Scientist: The target is inosine triphosphate pyrophosphatase from Encephalitozoon cuniculi: MGRIYFATTNLKKLKEIRSLFEADIVHMNIPMVEIQASLERIVDHKLNQVVPCIGEGDAVIVDDTAVAFEGLYGFPGVYIKDFLRIGSRKISEIVGKIGNSNATAFCCLGIAHYRDGRVVKKVFFGELEGSIVESKEDGLEGFDYIFLPSGSSMCLGDMPVDEKNRISHRRIASKKLADYMASVGIIKAHGS

The starting binder is a 123-residue nanobody: EVQLLESGGGEVQPGGSLRLSCAASGFTVSDYPMSWYRQAPGKQREWVSTIFPDGPTYYAESVKGRFTISRDNAKNTLYLQMSSLRAEDTAVYYCAKDDVRSDVSDSIVKRYWGQGTLVTVKP

Here is the predicted structure of the unmutated complex.
């Protein structure tokens, strides 16, 4: 069996991706340029940058995320990292003053793998509806600590890892990717 | 027709150097990502290095600092300069061209291979 890489310079993302798959995920530490485009096009462009770096039997996974705030007419979208630079507390304050806290989180996972003399690319989406709320503690980093999924009693970042991994937008995308990988023999099929 | 012809392999002592060449025809080397791979006896082909059209180069961790990928656009040729060679570098080395004209989702990327050139690092 070949290796399954996750291409990122972000060690937090690597840890999260490793927790979502049973297979051994090998870190591919290659910086990738992110273009200004739709989430799917950003992920495809990331894949194009790492396709030359995989061999026969190998696979590489990339990811990106976006968040649409309903009260901001879909902003920040793919610019969520830049938006978070003002601080999670300030974001929740802005949303509170607008009076519409509804938001949707998106994850796109892309895979490239070698099959029958060719490299095949695919993308998989997950989305999760919820609300923007005030973070429970100062100093908590990232979107997860201000996002309350619909039907949940706590923000993604406050959940036990097992609970988060059952419902997150990244989990939803990762399940689709795992099913695909099993269907093409990259990983073993489970219970099917 | 895309063709890739590797040369420059041979036997070398540990710590020695070799320069591999990959003469390309049917396309312009500088327009595509170009890569070197290697396959040791009994192992799968593994990625070694890539050079992109805009110039960035990347290396597998096992060769970083010892190998240098480059190209000569006038000769339409890809190179791999190998130094500080070790026994574990013994392999058939292949160059590859990726056809990355792909759209998002469900795209297929075709990869073209040369015939390979053997590098043997003596014990």
């Amino acid at each position: 069996m070949g290796r399954i890489y996750f291409a990122t310079t972000n060690l937090k993302k690597l840890k999260e991706i490793r927790s979502l798959f049973e297979a051994d995920i090998v870190h591919m530490n290659i910086p990738m340029v992110e273009i200004q485009a739709s989430l799917e096009r950003i992920v495809d462009h990331k894949l194009n940058q790492v396709v030359p770096c995989i061999g026969e039997g190998d696979a590489v996974i990339v990811d990106d995320t976006a968040v649409a705030f309903e009260g901001l007419y879909g902003f920040p979208g793919v610019y969520i990292k830049d938006f978070l630079r003002i601080g999670s507390r300030k974001i929740s304050e802005i949303v509170g003053k607008i009076g519409n806290s509804n938001a949707t989180a998106f994850c796109c996972l892309g895979i490239a793998h070698y099959r029958d003399g060719r490299v095949v690319k695919k993308v998989f989406f997950g989305e999760l509806e919820g609300s923007i709320v005030e973070s429970k503690e100062d100093g908590l980093e990232g979107f997860d600590y201000i996002f309350l999924p619909s039907g949940s009693s706590m923000c993604l970042g406050d959940m036990p890892v097992d609970e988060k991994n059952r419902i997150s937008h990244r989990r939803i995308a990762s399940k689709k990717l795992a099913d695909y990988m099993a269907s093409v023999g990259i990983i073993k099929a489970h219970g099917s | 027709e895309v063709q890739l012809l590797e040369s420059g392999g041979g036997e070398v002592q540990p710590g020695g150097s070799l320069r591999l060449s990959c003469a390309a025809s049917g396309f312009t080397v500088s327009d595509y990502p170009m890569s070197w791979y290697r396959q040791a006896p009994g192992k799968q082909r593994e990625w070694v290095s890539t050079i992109f059209p805009d110039g960035p180069t990347y290396y597998a961790e096992s060769v970083k600092g010892r190998f240098t990928i480059s190209r000569d656009n006038a000769k339409n040729t890809l190179y791999l300069q190998m130094s500080s060679l070790r026994a574990e570098d013994t392999a058939v080395y292949y160059c590859a061209k990726d056809d990355v004209r792909s759209d998002v989702s469900d795209s297929i990327v075709k990869r073209y291979w040369g015939q390979g050139t053997l590098v043997t690092v003596k014990p």

Numbering runs sequentially along each chain, with no antibody scheme. What is the site like?

Colleague: The target offers a helical stretch from E40 to C53, neighbouring loops, and strands bearing Y114 and R118 to V123. Several binder residues gather around target P52, while CDR3 pairs backbone to backbone with target V119 and K121. All structures and binding outcomes here are computational estimates, and none has been measured.

Scientist: Give me a call on the first trial, S107D in CDR3: keep, cut, or indifferent?

Colleague: Cut; predicted binding worsens. S107 shares a backbone hydrogen bond with target K121, and with aspartate the binder has no reliable placement. Aspartate could make the same bond, so that contact doesn't explain the loss.

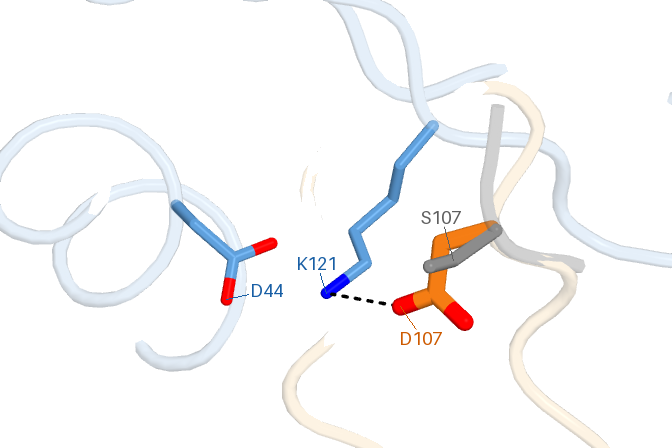
S107D, with the old side chain gray, the new one orange, and target D44 and K121 blue. In every panel, a dashed line is a polar contact in that particular model; some don't hold up in repeat predictions, and the text doesn't count them.

Scientist: Does S107T hurt binding?

Colleague: Yes, it is predicted to. Threonine retains serine's hydroxyl but adds a methyl beside the backbone that pairs with target K121. Crowding is possible, though the modelled complex is too uncertain to show it.

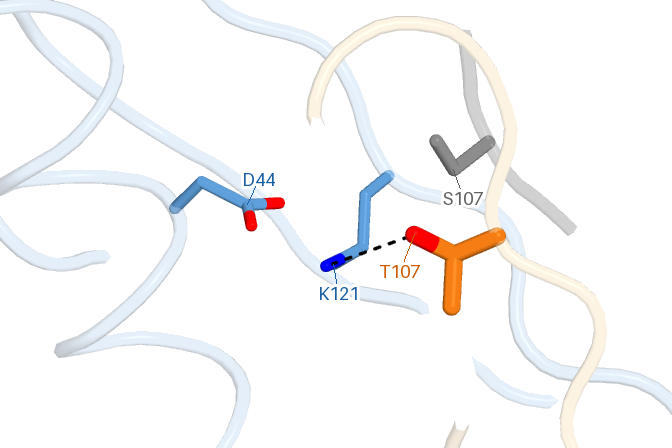
S107T with target D44 and K121.

Scientist: Does the R111H variant, also in CDR3, still hold onto the target as well as before?

Colleague: No, it is expected to hold on less well. R111 hydrogen-bonds to the backbone of target V51 and I54 and lies against target Y114. Histidine gives no dependable pose, perhaps because it is too short to bridge them.

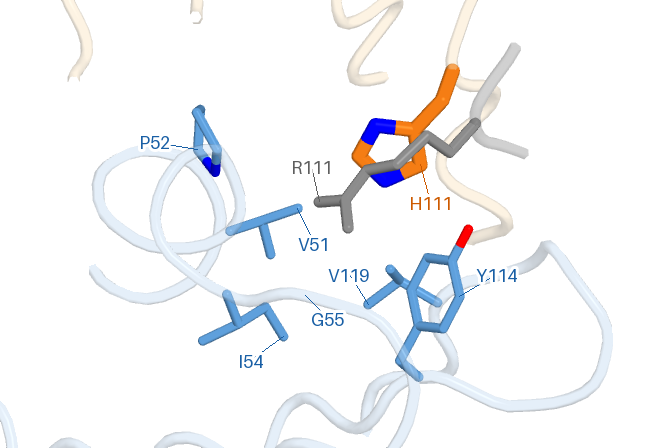
R111H with target V51, P52, I54, G55, Y114 and V119.

Scientist: Categorise the CDR3 swap D98G: affinity-enhancing, affinity-reducing, or affinity-neutral.

Colleague: Affinity-reducing, as computed. D98 rests against target P52. Glycine removes that side chain and may loosen the loop, and the binder's position becomes unclear.

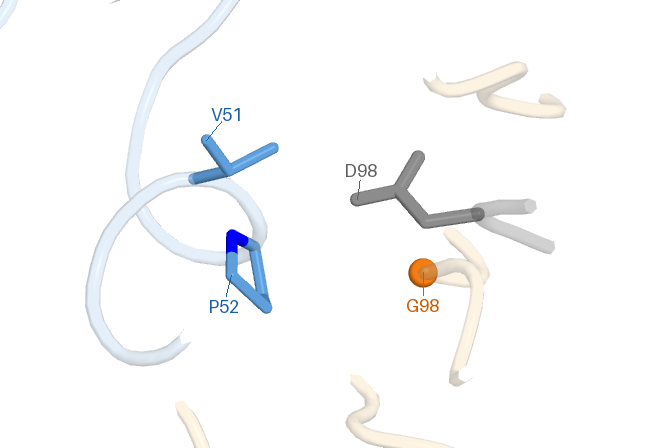
D98G with target V51 and P52.

Scientist: Explain how S107G changes binding.

Colleague: It boosts predicted binding and becomes the current lead. Glycine preserves the backbone bond to target K121, and binder S105 gains contact with target V123. Extra backbone freedom may let the loop settle against the strand.

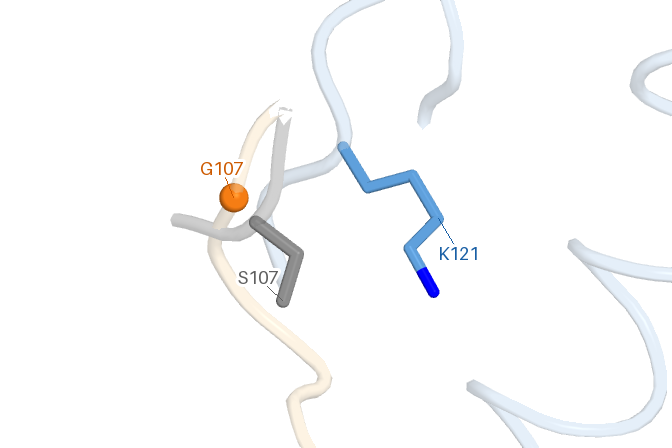
S107G with target K121.

Scientist: Your call on G107E: keep, cut, or indifferent?

Colleague: Cut; computed binding worsens sharply. G107 pairs with target K121, whereas glutamate leaves no trustworthy complex. A long, charged side chain may be hard to accommodate in this loop as it stands.

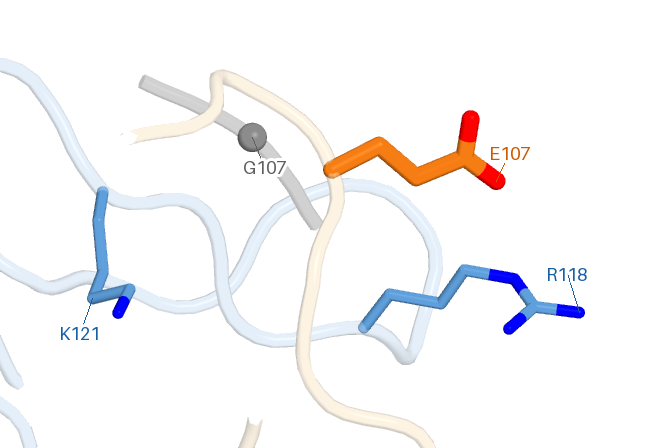
G107E with target R118 and K121.

Scientist: Does combining F52S in CDR2 with R111Q hurt binding?

Colleague: Yes, badly, by the prediction. In the current lead, F52 covers target Q49 and P52, and R111 hydrogen-bonds to target V51, I54 and Y114. The swaps remove a ring and a positive charge, and no clear binding mode emerges. Their effects can't be separated.

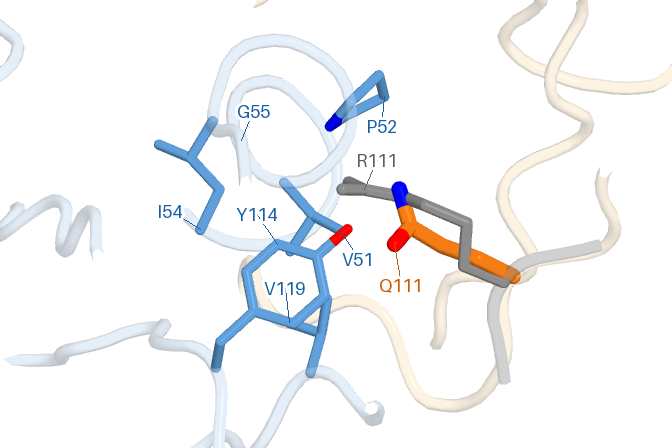
R111Q laid onto the earlier design's pose, with target V51, P52, I54, G55, Y114 and V119.

Scientist: With K110E in CDR3, does the binder hold on as well as before?

Colleague: Yes, about as well in the model. K110 has no consistent target contact, while glutamate forms a salt bridge with target R118. The cost of shedding water may offset that attraction. The current lead keeps lysine.

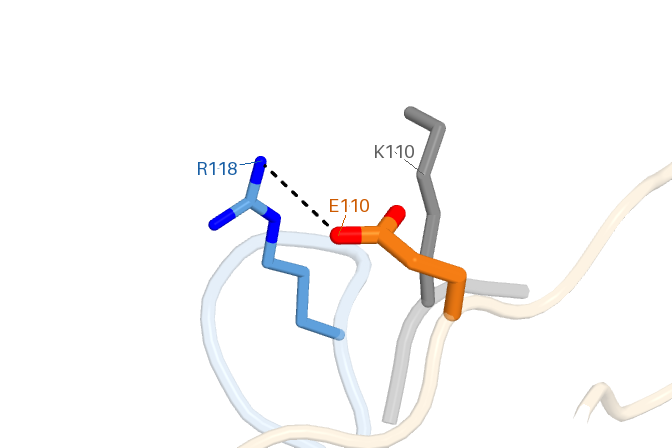
K110E with target R118.

Scientist: How would you categorise S105V together with G107D, both in CDR3?

Colleague: Affinity-enhancing in the prediction, and both carry forward. V105 gives up serine's hydrogen bond to target E40 but still nestles against target E40, D44 and V123. D107 retains the backbone bond to target K121. Binder W47 gains contact with target P52, while binder V104 loses its backbone bond to target K121 and binder V109 its packing against target V119.

Scientist: How does that square with the S107D trial?

Colleague: The two variants differ only at 105, so valine makes the difference when aspartate is present. Its nonpolar side chain probably suits target V123 better. Whether aspartate beats glycine alongside valine is untested.

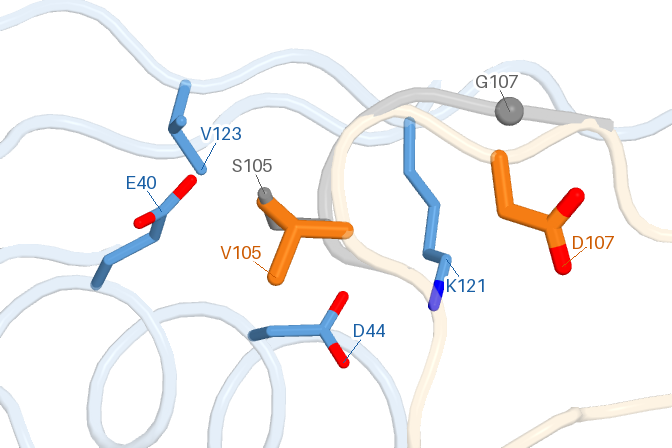
S105V and G107D with target E40, D44, K121 and V123.

Scientist: Briefly, how does F52L change binding?

Colleague: It greatly boosts modelled binding and joins the current lead. Phenylalanine touches target Q49 and P52, and leucine only Q49. Binder V104 regains its bond to target K121, and binder W47 loses contact with target P52. A smaller hydrophobic side chain may let the binder seat better, though the contacts hardly explain so large a gain.

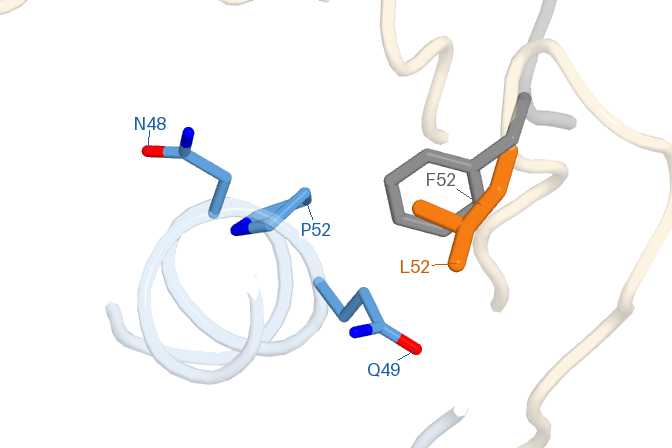
F52L with target N48, Q49 and P52.

Scientist: Keep, cut, or indifferent on D103G in CDR3?

Colleague: Indifferent; predicted binding is about flat. Aspartate's salt bridge with target R41 gives way to a hydrogen bond from glycine's backbone to the same residue, which may compensate. D103 stays.

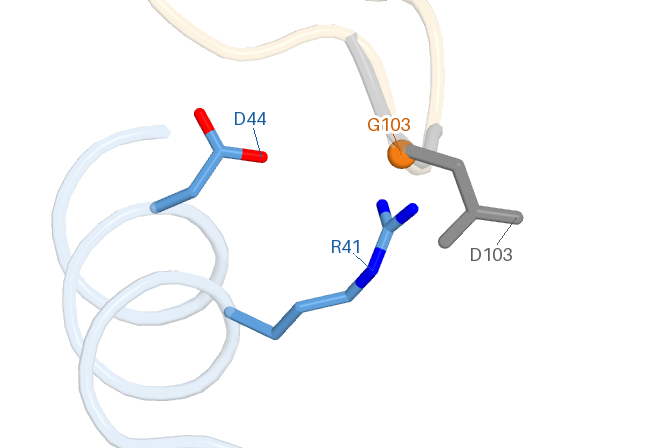
D103G with target R41 and D44.

Scientist: Does R111T hurt binding?

Colleague: Yes, the expected loss is large. R111 now also pairs with the backbone of target G117, besides reaching target V51, I54 and Y114. With threonine the binder finds no convincing position, plausibly because it lacks arginine's reach and multiple hydrogen-bond donors.

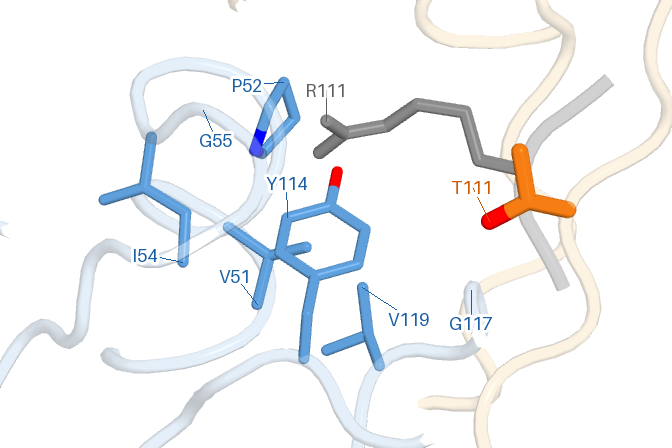
R111T with target V51, P52, I54, G55, Y114, G117 and V119.

Scientist: Does a variant with V104K and R111M, both in CDR3, hold on as well as the current lead?

Colleague: No, it is predicted to hold on far less well. V104 bonds to target K121 through its backbone, and the variant's contacts can't be read with confidence. Methionine is long but cannot supply arginine's side-chain hydrogen bonds. That fits the other swaps at 111, although lysine may contribute too.

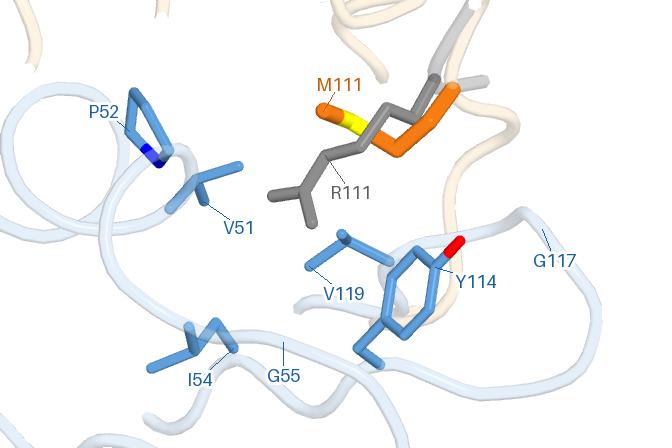
R111M laid onto the earlier design's pose, with target V51, P52, I54, G55, Y114, G117 and V119.

Scientist: Categorise V100Q in CDR3.

Colleague: Affinity-reducing, as modelled. Valine leans on target N48, and glutamine keeps that contact while adding a hydrogen bond to its backbone. But binder D98 loses contact with target V51, binder D103 its salt bridge with target R41, and binder V104 its bond to target K121. The new bond seems to cost the rest of the loop its fit.

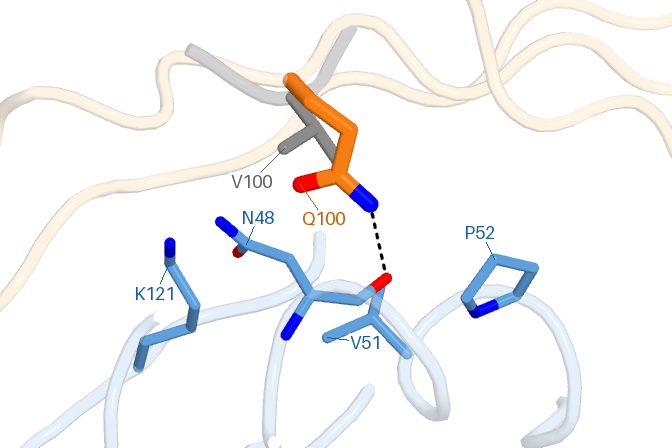
V100Q with target N48, V51, P52 and K121.

Scientist: What does Y58T in CDR2 do to binding?

Colleague: It severely erodes predicted binding. Tyrosine lies against target I30 and hydrogen-bonds to the backbone of target P31. Threonine keeps only the I30 contact, probably because its hydroxyl can't reach as far. The backbone bonds from binder V104 to target K121 and from binder R111 to target G117 also disappear.

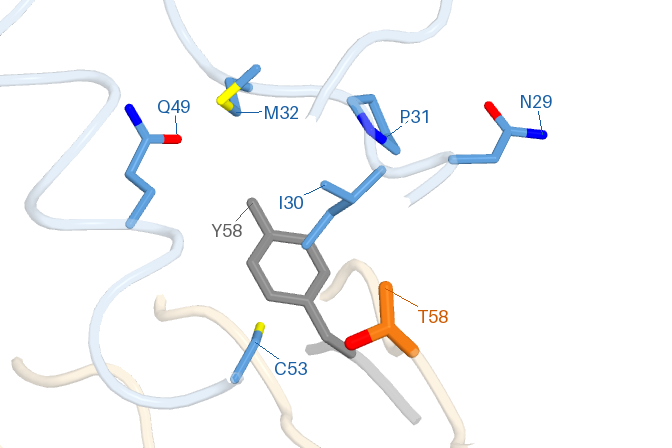
Y58T with target N29, I30, P31, M32, Q49 and C53.

Scientist: Which design comes out best overall?

Colleague: The one carrying F52L, S105V and S107D relative to the start. Its predicted binding is far better than the starting design's, and its interface is modelled with confidence: EVQLLESGGGEVQPGGSLRLSCAASGFTVSDYPMSWYRQAPGKQREWVSTILPDGPTYYAESVKGRFTISRDNAKNTLYLQMSSLRAEDTAVYYCAKDDVRSDVVDDIVKRYWGQGTLVTVKP

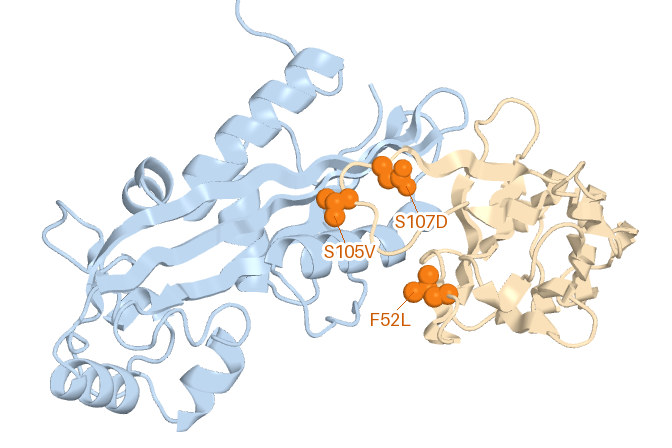
The whole final complex, with the target pale blue, the binder pale orange, and side chains that differ from the start as orange spheres.

Scientist: So what does this target want from a binder?

Colleague: The predictions favor arginine at binder position 111, bridging target Y114 and the backbone of target V51 and I54, and tyrosine at 58, reaching target I30 and P31. They favor modest hydrophobic side chains along the helical stretch: leucine at 52 against target Q49, valine at 100 against target N48, and valine at 105 between the helix and target V123. They also favor keeping binder D98 beside target P52.

CDR3 pairs its backbone with target V119 and K121, and the choice at binder 107 depends on its neighbours: glycine does best of those tried with S105, while aspartate works with V105. Adding a salt bridge at binder 110 or removing one at 103 changes little. The predictions argue against replacing the binder's R111, shortening its Y58, or gaining one hydrogen bond at the expense of the loop's other contacts.